Target, the CBS domain of rat H(+)/Cl(-) exchange transporter 3: MRPRRSDPPLAVLTQDNMTVDDIENMINETSYNGFPVIMSKESQRLVGFALRRDLTIAIESARKK

Starting antibody Fv, with VH and VL each numbered sequentially: VH: QVQLVQSGAEVKKPGASVKVSCKASGYNIIVHDLNWMRQAPGQGLEWMGWIIPVVGLITYADKFQGRVTFTLDTSISTAYMELSRLRSDDTAVYYCARRAYDENLGVYIDIWGQGTLVTVSS VL: DVVMTQSPLSLPVTLGQPASISCRSSQSLSKDYNPNALHWYLQKPGQSPQLLIYEVSNRFSGVPDRFSGSGSGTDFTLKISRVEAEDVGVYYCMQDLQLPFTFGQGTKLEIK

Predicted complex (target, then binder):
């Protein structure tokens, strides 16, 4: 069974409402190398792309504190 | 061509603050990480922290936590580093540097600003 | 923090001779998602650092093939097969496996 088009948002980060927990959950729940970042769920405007490698580095640093 | 152009040299007294600007051209400043380093005269390089603009994540090295602030004004493609409560051992050349990924997802610091000398003296 | 230790710290070399710079990290720089988090920079006199080798062994665009990098784990080497006058400066290794990112102390290469 393949996901419908409306299901892919699980791998998308939203700039306007993003927390450290949101990022950590995405990293833990997927194996993608990068994540599209959109401005908001309403606009769906692509802002950029975040690398898993860099998000992991940042989250690991935050956990040590 | 990709460039990071920094603001000019500054002379400060102990206890003051300094704000160094870093203007990006040739790429969209939000696409890649921006790092700040410093180099005291005759010494090595020291990482001060980074910003991941696309997700708004900022990390400061522990040594600077509480004294340094990174900000970004995307409308003019400019990043800022402000260091407060300056002391003589903050005398250094300050660099901004882009940490970019390529199409093969290699990641490395590839572009450095020209550096900004900040001198802190009584 | 990951401590990066370079040797030698001063490297006088005769033009046309080989040079070798060692970099040792206090912990392994290899992770499954980031297996090669070691890079080499050259800071020529009066200039900003410039990238030479990224991810252990890859020459950056425009870097002459007389520069090569190797190593794994905690031990890394930068080699220059034949030193030219333009190679004068301070060489730094740098790790970006974890925060804070850290540099070696630098190796000053000079022509004797």
């Amino acid at each position: 069974m393949r996901p419908r088009r409306s299901d892919p948002p699980l791998a998308v980060l939203t700039q306007d409402n993003m927390t450290v927990d949101d990022i950590e959950n995405m990293i833990n729940e997927t194996s993608y190398n990068g994540f599209p970042v959109i401005m908001s769920k309403e606009s769906q405007r692509l802002v950029g792309f975040a690398l898993r490698r860099d998000l992991t580095i940042a989250i690991e640093s935050a956990r040590k504190k | 061509q990709v460039q990071l152009v920094q603001s000019g040299a500054e002379v400060k007294k102990p206890g003051a603050s300094v704000k160094v600007s870093c203007k990006a051209s040739g790429y969209n400043i939000i696409v890649h990480d921006l790092n700040w380093m410093r180099q005291a005269p005759g010494q090595g390089l020291e990482w001060m922290g980074w910003i991941i603009p696309v997700v708004g994540l900022i990390t400061y090295a522990d040594k600077f936590q509480g004294r340094v602030t990174f900000t970004l004004d995307t409308s003019i493609s400019t990043a800022y580093m402000e260091l407060s409560r300056l002391r003589s051992d903050d005398t250094a050349v300050y660099y901004c540097a882009r940490r970019a990924y390529d199409e093969n997802l290699g990641v490395y610091i590839d572009i450095w600003g020209q550096g900004t000398l900040v001198t802190v003296s009584s | 923090d990951v401590v990066m230790t370079q040797s030698p710290l001063s490297l006088p070399v005769t033009l046309g001779q080989p040079a070798s710079i060692s970099c040792r990290s206090s912990q392994s720089l290899s992770k499954d998602y980031n297996p090669n988090a070691l890079h080499w920079y050259l800071q020529k006199p009066g200039q900003s650092p410039q990238l030479l080798i990224y991810e252990v062994s890859n020459r950056f665009s425009g870097v002459p093939d007389r520069f090569s990098g190797s190593g794994s784990g905690t031990d890394f080497t930068l080699k220059i097969s034949r030193v030219e006058a333009e190679d004068v400066g301070v060489y730094y290794c740098m790790q970006d496996l974890q925060l804070p990112f850290t540099f070696g102390q630098g190796t000053k290469l000079e022509i004797k």

Every structure and effect described here comes from computational prediction, not from measurement.

Problem: Is predicted binding weaker or stronger with VH isoleucine 30 to threonine?

Solution: Neither, so the starting design remains the baseline. VH Ile30, in CDR-H1, only grazes target Val47, and the smaller, polar threonine makes no lasting contact. Some contacts shift elsewhere, but this side chain seems to contribute little.

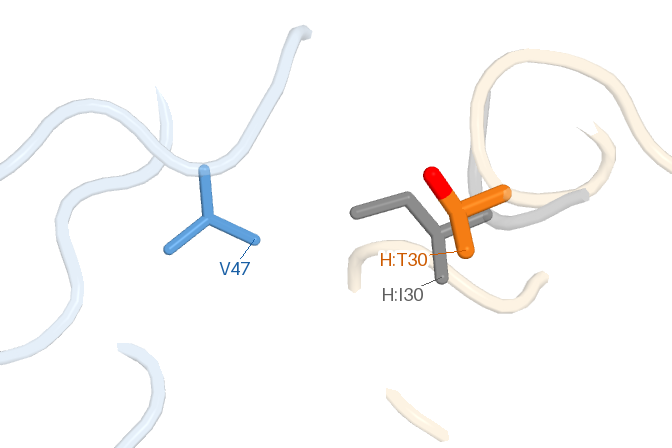
VH isoleucine 30 to threonine beside target Val47, with the old side chain gray, the new one orange and the target blue. These views use one predicted model apiece and draw its polar contacts as dashes; the text goes by what most predictions agree on, which may be fewer bonds.

Problem: What is the expected effect of VH leucine 105 to valine on binding?

Solution: It is expected to diminish binding, and leucine stays. VH Leu105, in CDR-H3, rests against target Asn33, whereas the valine candidate cannot be placed reliably on the target. The shorter, beta-branched side chain may lose reach or alter the loop, but there are no dependable contacts to confirm this.

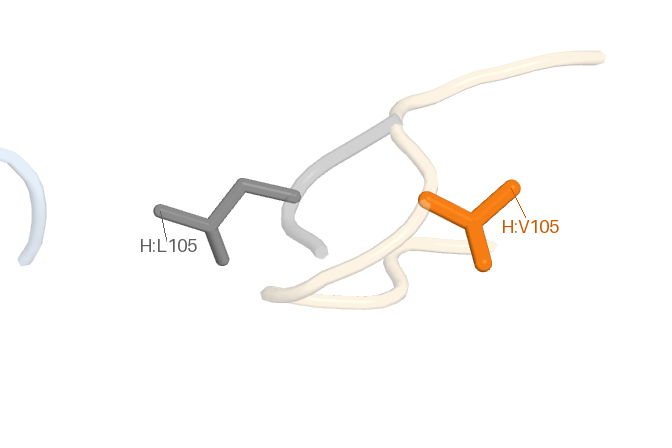
VH leucine 105 to valine, with the old binder superimposed on the new pose.

Problem: Does VH aspartate 33 to histidine disrupt the binder's association with the target?

Solution: No, predicted association is about the same, and the baseline stands. In CDR-H1, VH Asp33 holds a negative charge close to that of target Asp54. Histidine instead lies against Asp54 and hydrogen-bonds to it. That looks favorable, but VH Trp50 loses target Ile57 and Ala58, and VH Ile52 loses target Asp54, which may cancel the benefit.

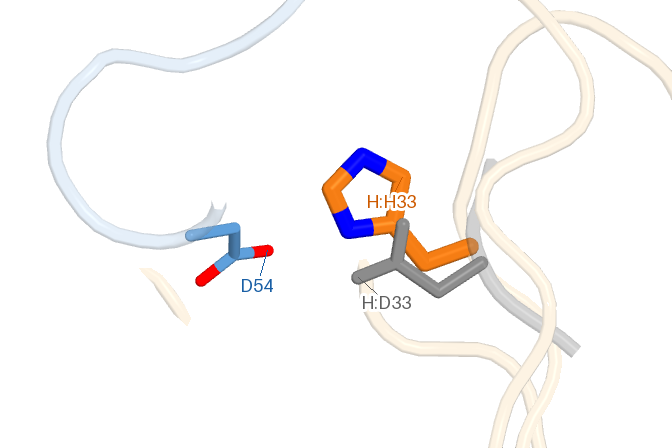
VH aspartate 33 to histidine, with target Asp54.

Problem: Is the binder with VH tyrosine 101 to methionine predicted to be weaker or stronger?

Solution: Neither, and tyrosine is retained. Both side chains at this CDR-H3 position contact target Leu51. A flexible nonpolar chain apparently serves that leucine about as well as an aromatic ring does.

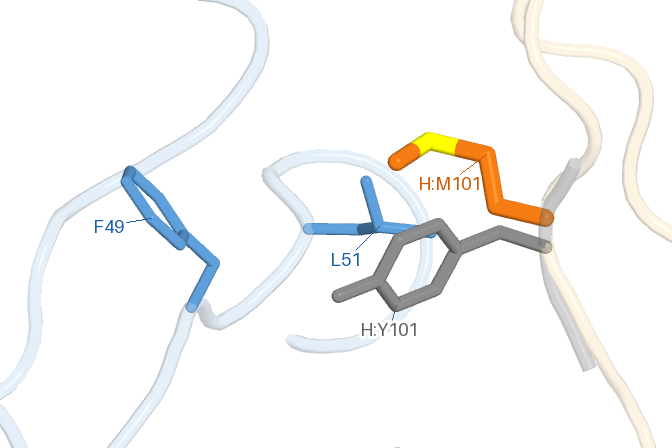
VH tyrosine 101 to methionine, with target Phe49 and Leu51.

Problem: How is VH valine 107 to tyrosine expected to affect binding?

Solution: It is expected to diminish binding, so valine stays. VH Val107, in CDR-H3, sits against target Arg53. With tyrosine, no trustworthy binding arrangement emerges. The large ring may not fit where valine does, though that is only an inference.

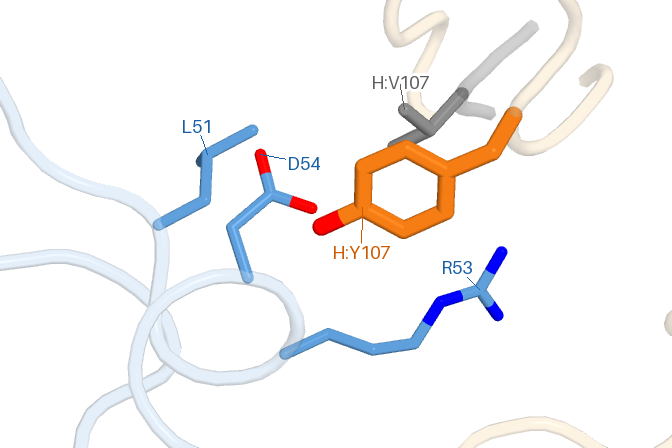
VH valine 107 to tyrosine, with target Leu51, Arg53 and Asp54.

Problem: Does VH arginine 99 to histidine disrupt association with the target?

Solution: No, association is predicted to improve, and this candidate becomes the baseline. VH Arg99, in CDR-H3, forms a salt bridge with target Asp54, while histidine only brushes target Arg53. Around it, Arg53 trades its salt bridge with VL Glu55 for a salt bridge and a backbone hydrogen bond with VL Asp96, and VL Phe101 meets target Ile57. Replacing a long, positive side chain with a smaller, mostly neutral one plausibly lets the target's arginine settle against CDR-L3.

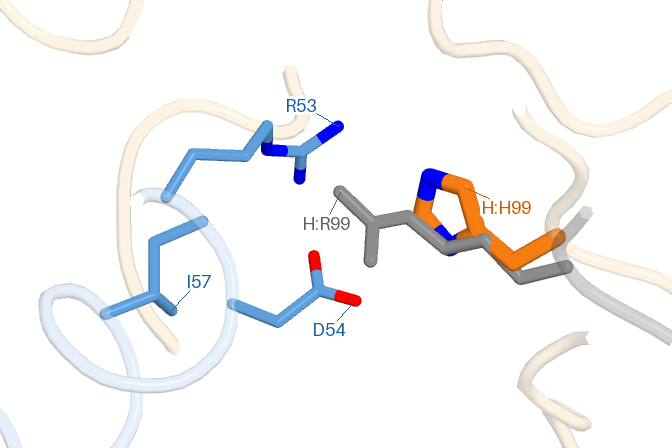
VH arginine 99 to histidine, with target Arg53, Asp54 and Ile57.

Problem: Does VL phenylalanine 101 to tryptophan make predicted binding weaker or stronger?

Solution: Weaker, and the mutation is dropped. Either ring at this CDR-L3 position touches target Ile57. With tryptophan, however, target Glu60 loses its salt bridge to VL Lys31 and its hydrogen bond to VL Tyr33, and target Lys65 loses its salt bridge to VH Asp62. The bulkier ring may shift the binder at a cost that the new contacts elsewhere do not repay.

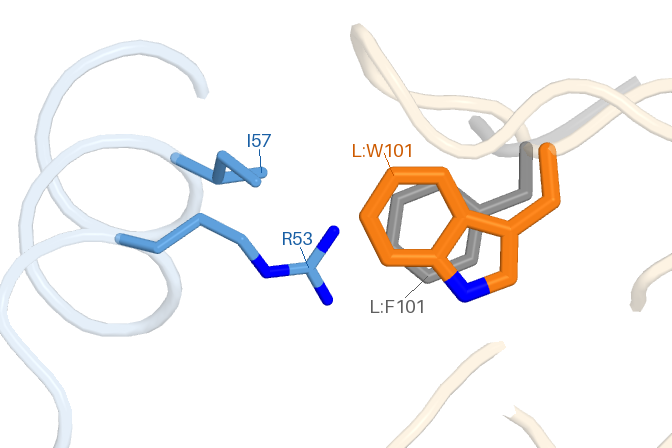
VL phenylalanine 101 to tryptophan, with target Arg53 and Ile57.

Problem: What is the expected effect of combining VH aspartate 33 to asparagine, VL tyrosine 33 to phenylalanine and VL leucine 97 to valine?

Solution: They are expected to enhance binding, and all three enter the baseline. VH Asn33 replaces a like-charge encounter with target Asp54 by a hydrogen bond. VL Phe33, in CDR-L1, gives up tyrosine's hydrogen bond to target Glu60 but still lies against target Arg53, Thr56 and Glu60. VL residue 97, in CDR-L3, hardly reaches target Ile57 in either form. Relief of repulsion is a tempting explanation, but no mutation is isolated here, and histidine at VH position 33 offers similar relief in the starting design without a net gain.

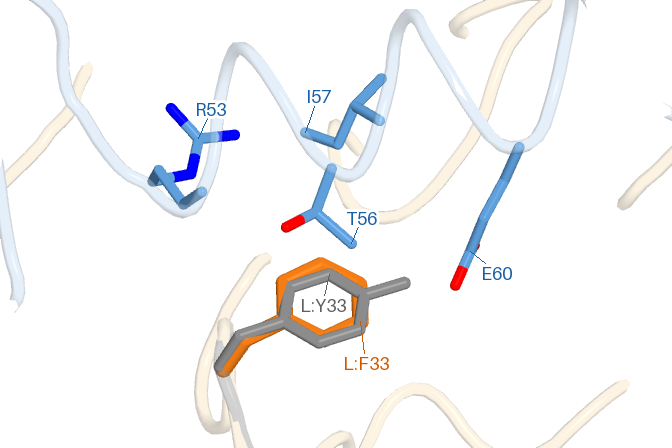
VL tyrosine 33 to phenylalanine, with target Arg53, Thr56, Ile57 and Glu60.

Problem: Does VH valine 107 to glutamate disrupt association?

Solution: Yes, predicted association suffers, and the baseline is unchanged. Glutamate keeps valine's contact with target Arg53 and adds a salt bridge to it, but also brings negative charge near target Asp54. Meanwhile, VH Val55 loses target Met18 and VH Leu105 loses target Asn33. Repulsion and the cost of burying a charge may outweigh the new bridge. Taken with the tyrosine result, this suggests a site suited to a small nonpolar residue.

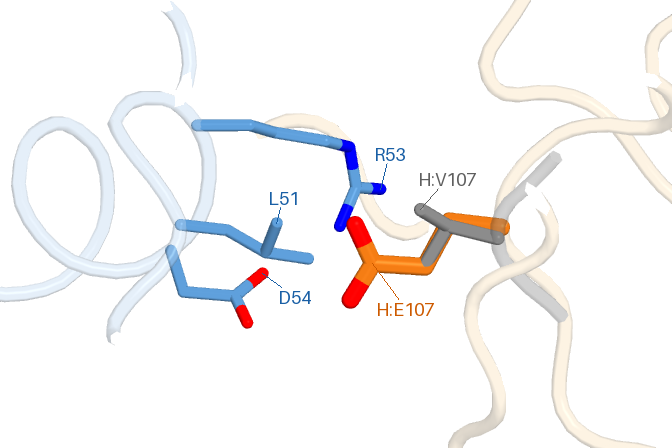
VH valine 107 to glutamate, with target Leu51, Arg53 and Asp54.

Problem: Is modelled binding weaker or stronger with VL aspartate 96 to tyrosine?

Solution: Weaker, so aspartate stays. VL Asp96, in CDR-L3, holds target Arg53 through a salt bridge and a backbone hydrogen bond. Tyrosine loses both, instead hydrogen-bonding to target Asp54 and leaning on target Ile57. Even with further contacts gained elsewhere, these apparently cannot replace a negative partner for the arginine.

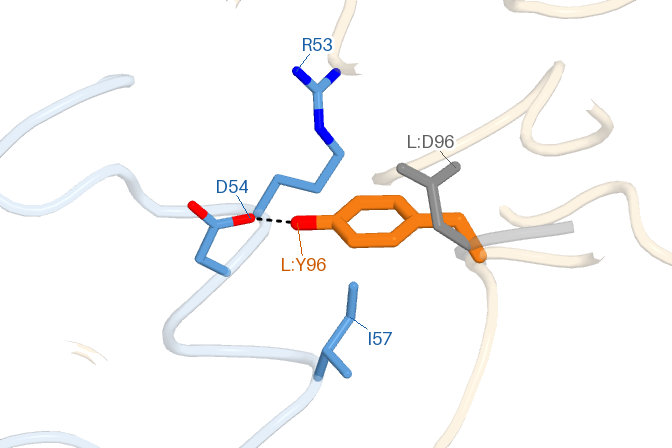
VL aspartate 96 to tyrosine, with target Arg53, Asp54 and Ile57.

Problem: What is VH leucine 57 to phenylalanine expected to do to binding?

Solution: It is expected to enhance binding slightly, and this candidate becomes the baseline. VH Leu57, in CDR-H2, only skims target Ile23, Leu55 and Ala58. Phenylalanine makes fuller contact with Ile23 and Ala58, so the larger ring probably covers this nonpolar patch a little better.

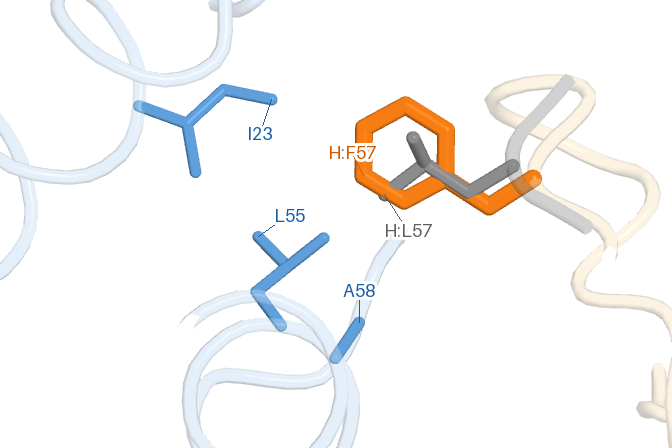
VH leucine 57 to phenylalanine, with target Ile23, Leu55 and Ala58.

Problem: Do VH isoleucine 52 to leucine, VH valine 54 to glutamine and VL valine 97 to alanine together disrupt association?

Solution: Yes, association is predicted to weaken, and none is kept. In CDR-H2, VH Val54 nestles among target Val37, Val47, Gly48, Phe49 and Ala50. Glutamine preserves the backbone hydrogen bond to target Gln15 but retains only Gly48 and Phe49 from that patch. VH residue 52 still contacts target Asp54, and VL residue 97 stays at the fringe of target Ile57. A polar amide on a hydrophobic surface is the likeliest cause, although the mutations' effects cannot be separated.

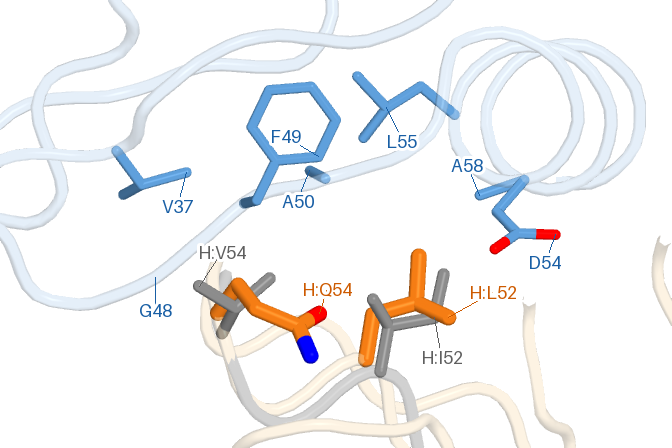
VH valine 54 to glutamine and isoleucine 52 to leucine, with target residues including Val37, Gly48, Phe49, Ala50 and Asp54.

Problem: Is predicted binding weaker or stronger with VH tryptophan 50 to histidine, VH leucine 105 to isoleucine and VL phenylalanine 33 to serine?

Solution: Far weaker, and the baseline holds. Before the mutations, VH Trp50 in CDR-H2 contacts target Asp54, VH Leu105 meets target Asn33, and VL Phe33 covers target Arg53, Thr56 and Glu60. Afterward, the binder's placement is too uncertain to assign contacts. Shrinking two aromatic side chains may remove important packing, and isoleucine is beta-branched like the unfavorable valine at VH position 105, but no single mutation can be blamed.

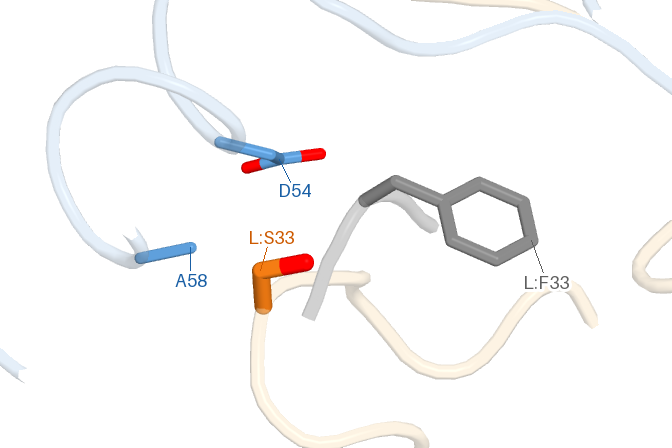
VL phenylalanine 33 to serine, with the old binder superimposed on the new pose and target Asp54 and Ala58 drawn.

Problem: What is the expected effect of VH histidine 99 to arginine?

Solution: It is expected to diminish binding, so histidine stays. VH His99 scarcely touches target Arg53, whereas arginine restores the salt bridge with target Asp54. Other contacts shift both ways, with VH Val54 losing target Phe49 and VH Val55 losing target Met18 and Leu55. Histidine is thus preferred in two backgrounds, which suggests that accommodating arginine costs more than its salt bridge returns.

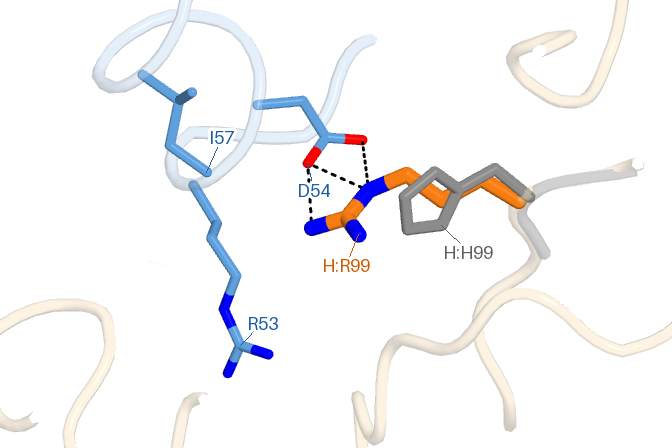
VH histidine 99 to arginine, with target Arg53, Asp54 and Ile57.

The best design overall carries VH Asn33, Phe57 and His99 with VL Phe33 and Val97. It is predicted to bind far better than the starting design, with moderate confidence in the modelled interface.

Final sequence: VH: QVQLVQSGAEVKKPGASVKVSCKASGYNIIVHNLNWMRQAPGQGLEWMGWIIPVVGFITYADKFQGRVTFTLDTSISTAYMELSRLRSDDTAVYYCARHAYDENLGVYIDIWGQGTLVTVSS VL: DVVMTQSPLSLPVTLGQPASISCRSSQSLSKDFNPNALHWYLQKPGQSPQLLIYEVSNRFSGVPDRFSGSGSGTDFTLKISRVEAEDVGVYYCMQDVQLPFTFGQGTKLEIK

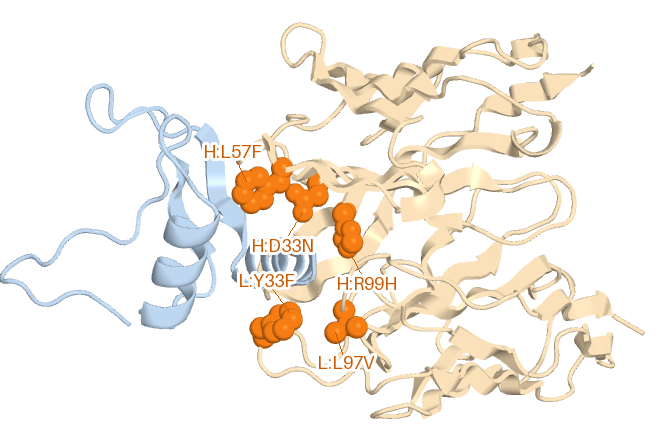
The final complex, with the target pale blue, the binder pale orange and the side chains that differ from the start as orange spheres.

The predictions favor a binder that treats the target's adjacent Arg53 and Asp54 as a pair. Target Arg53 is best served by a negative charge at VL position 96, a hydrogen bond from VL Asn34, an aromatic ring at VL position 33 and a small nonpolar side chain at VH position 107. Target Asp54 is met by the neutral VH Asn33, Trp50 and Ile52, with histidine preferred nearby at VH position 99.

Around this pair, the predictions favor well-fitted hydrophobic side chains: VH Val54 on the target strands bearing Val37 and Val47 to Ala50, VH Val55 on target Met18 and Leu55, and VH Phe57 on target Ile23 and Ala58. VH Leu105 reaches target Asn33, and VL Leu99 and Phe101 cover target Ile57. VH positions 30 and 101 tolerate the substitutions tried. The changes to avoid are arginine at VH position 99, bulk or negative charge at VH position 107, valine at VH position 105, tryptophan at VL position 101 and loss of VL Asp96. On the less certain evidence of combined mutations, the predictions also argue against a polar residue at VH position 54 and against shrinking VH Trp50 or VL Phe33.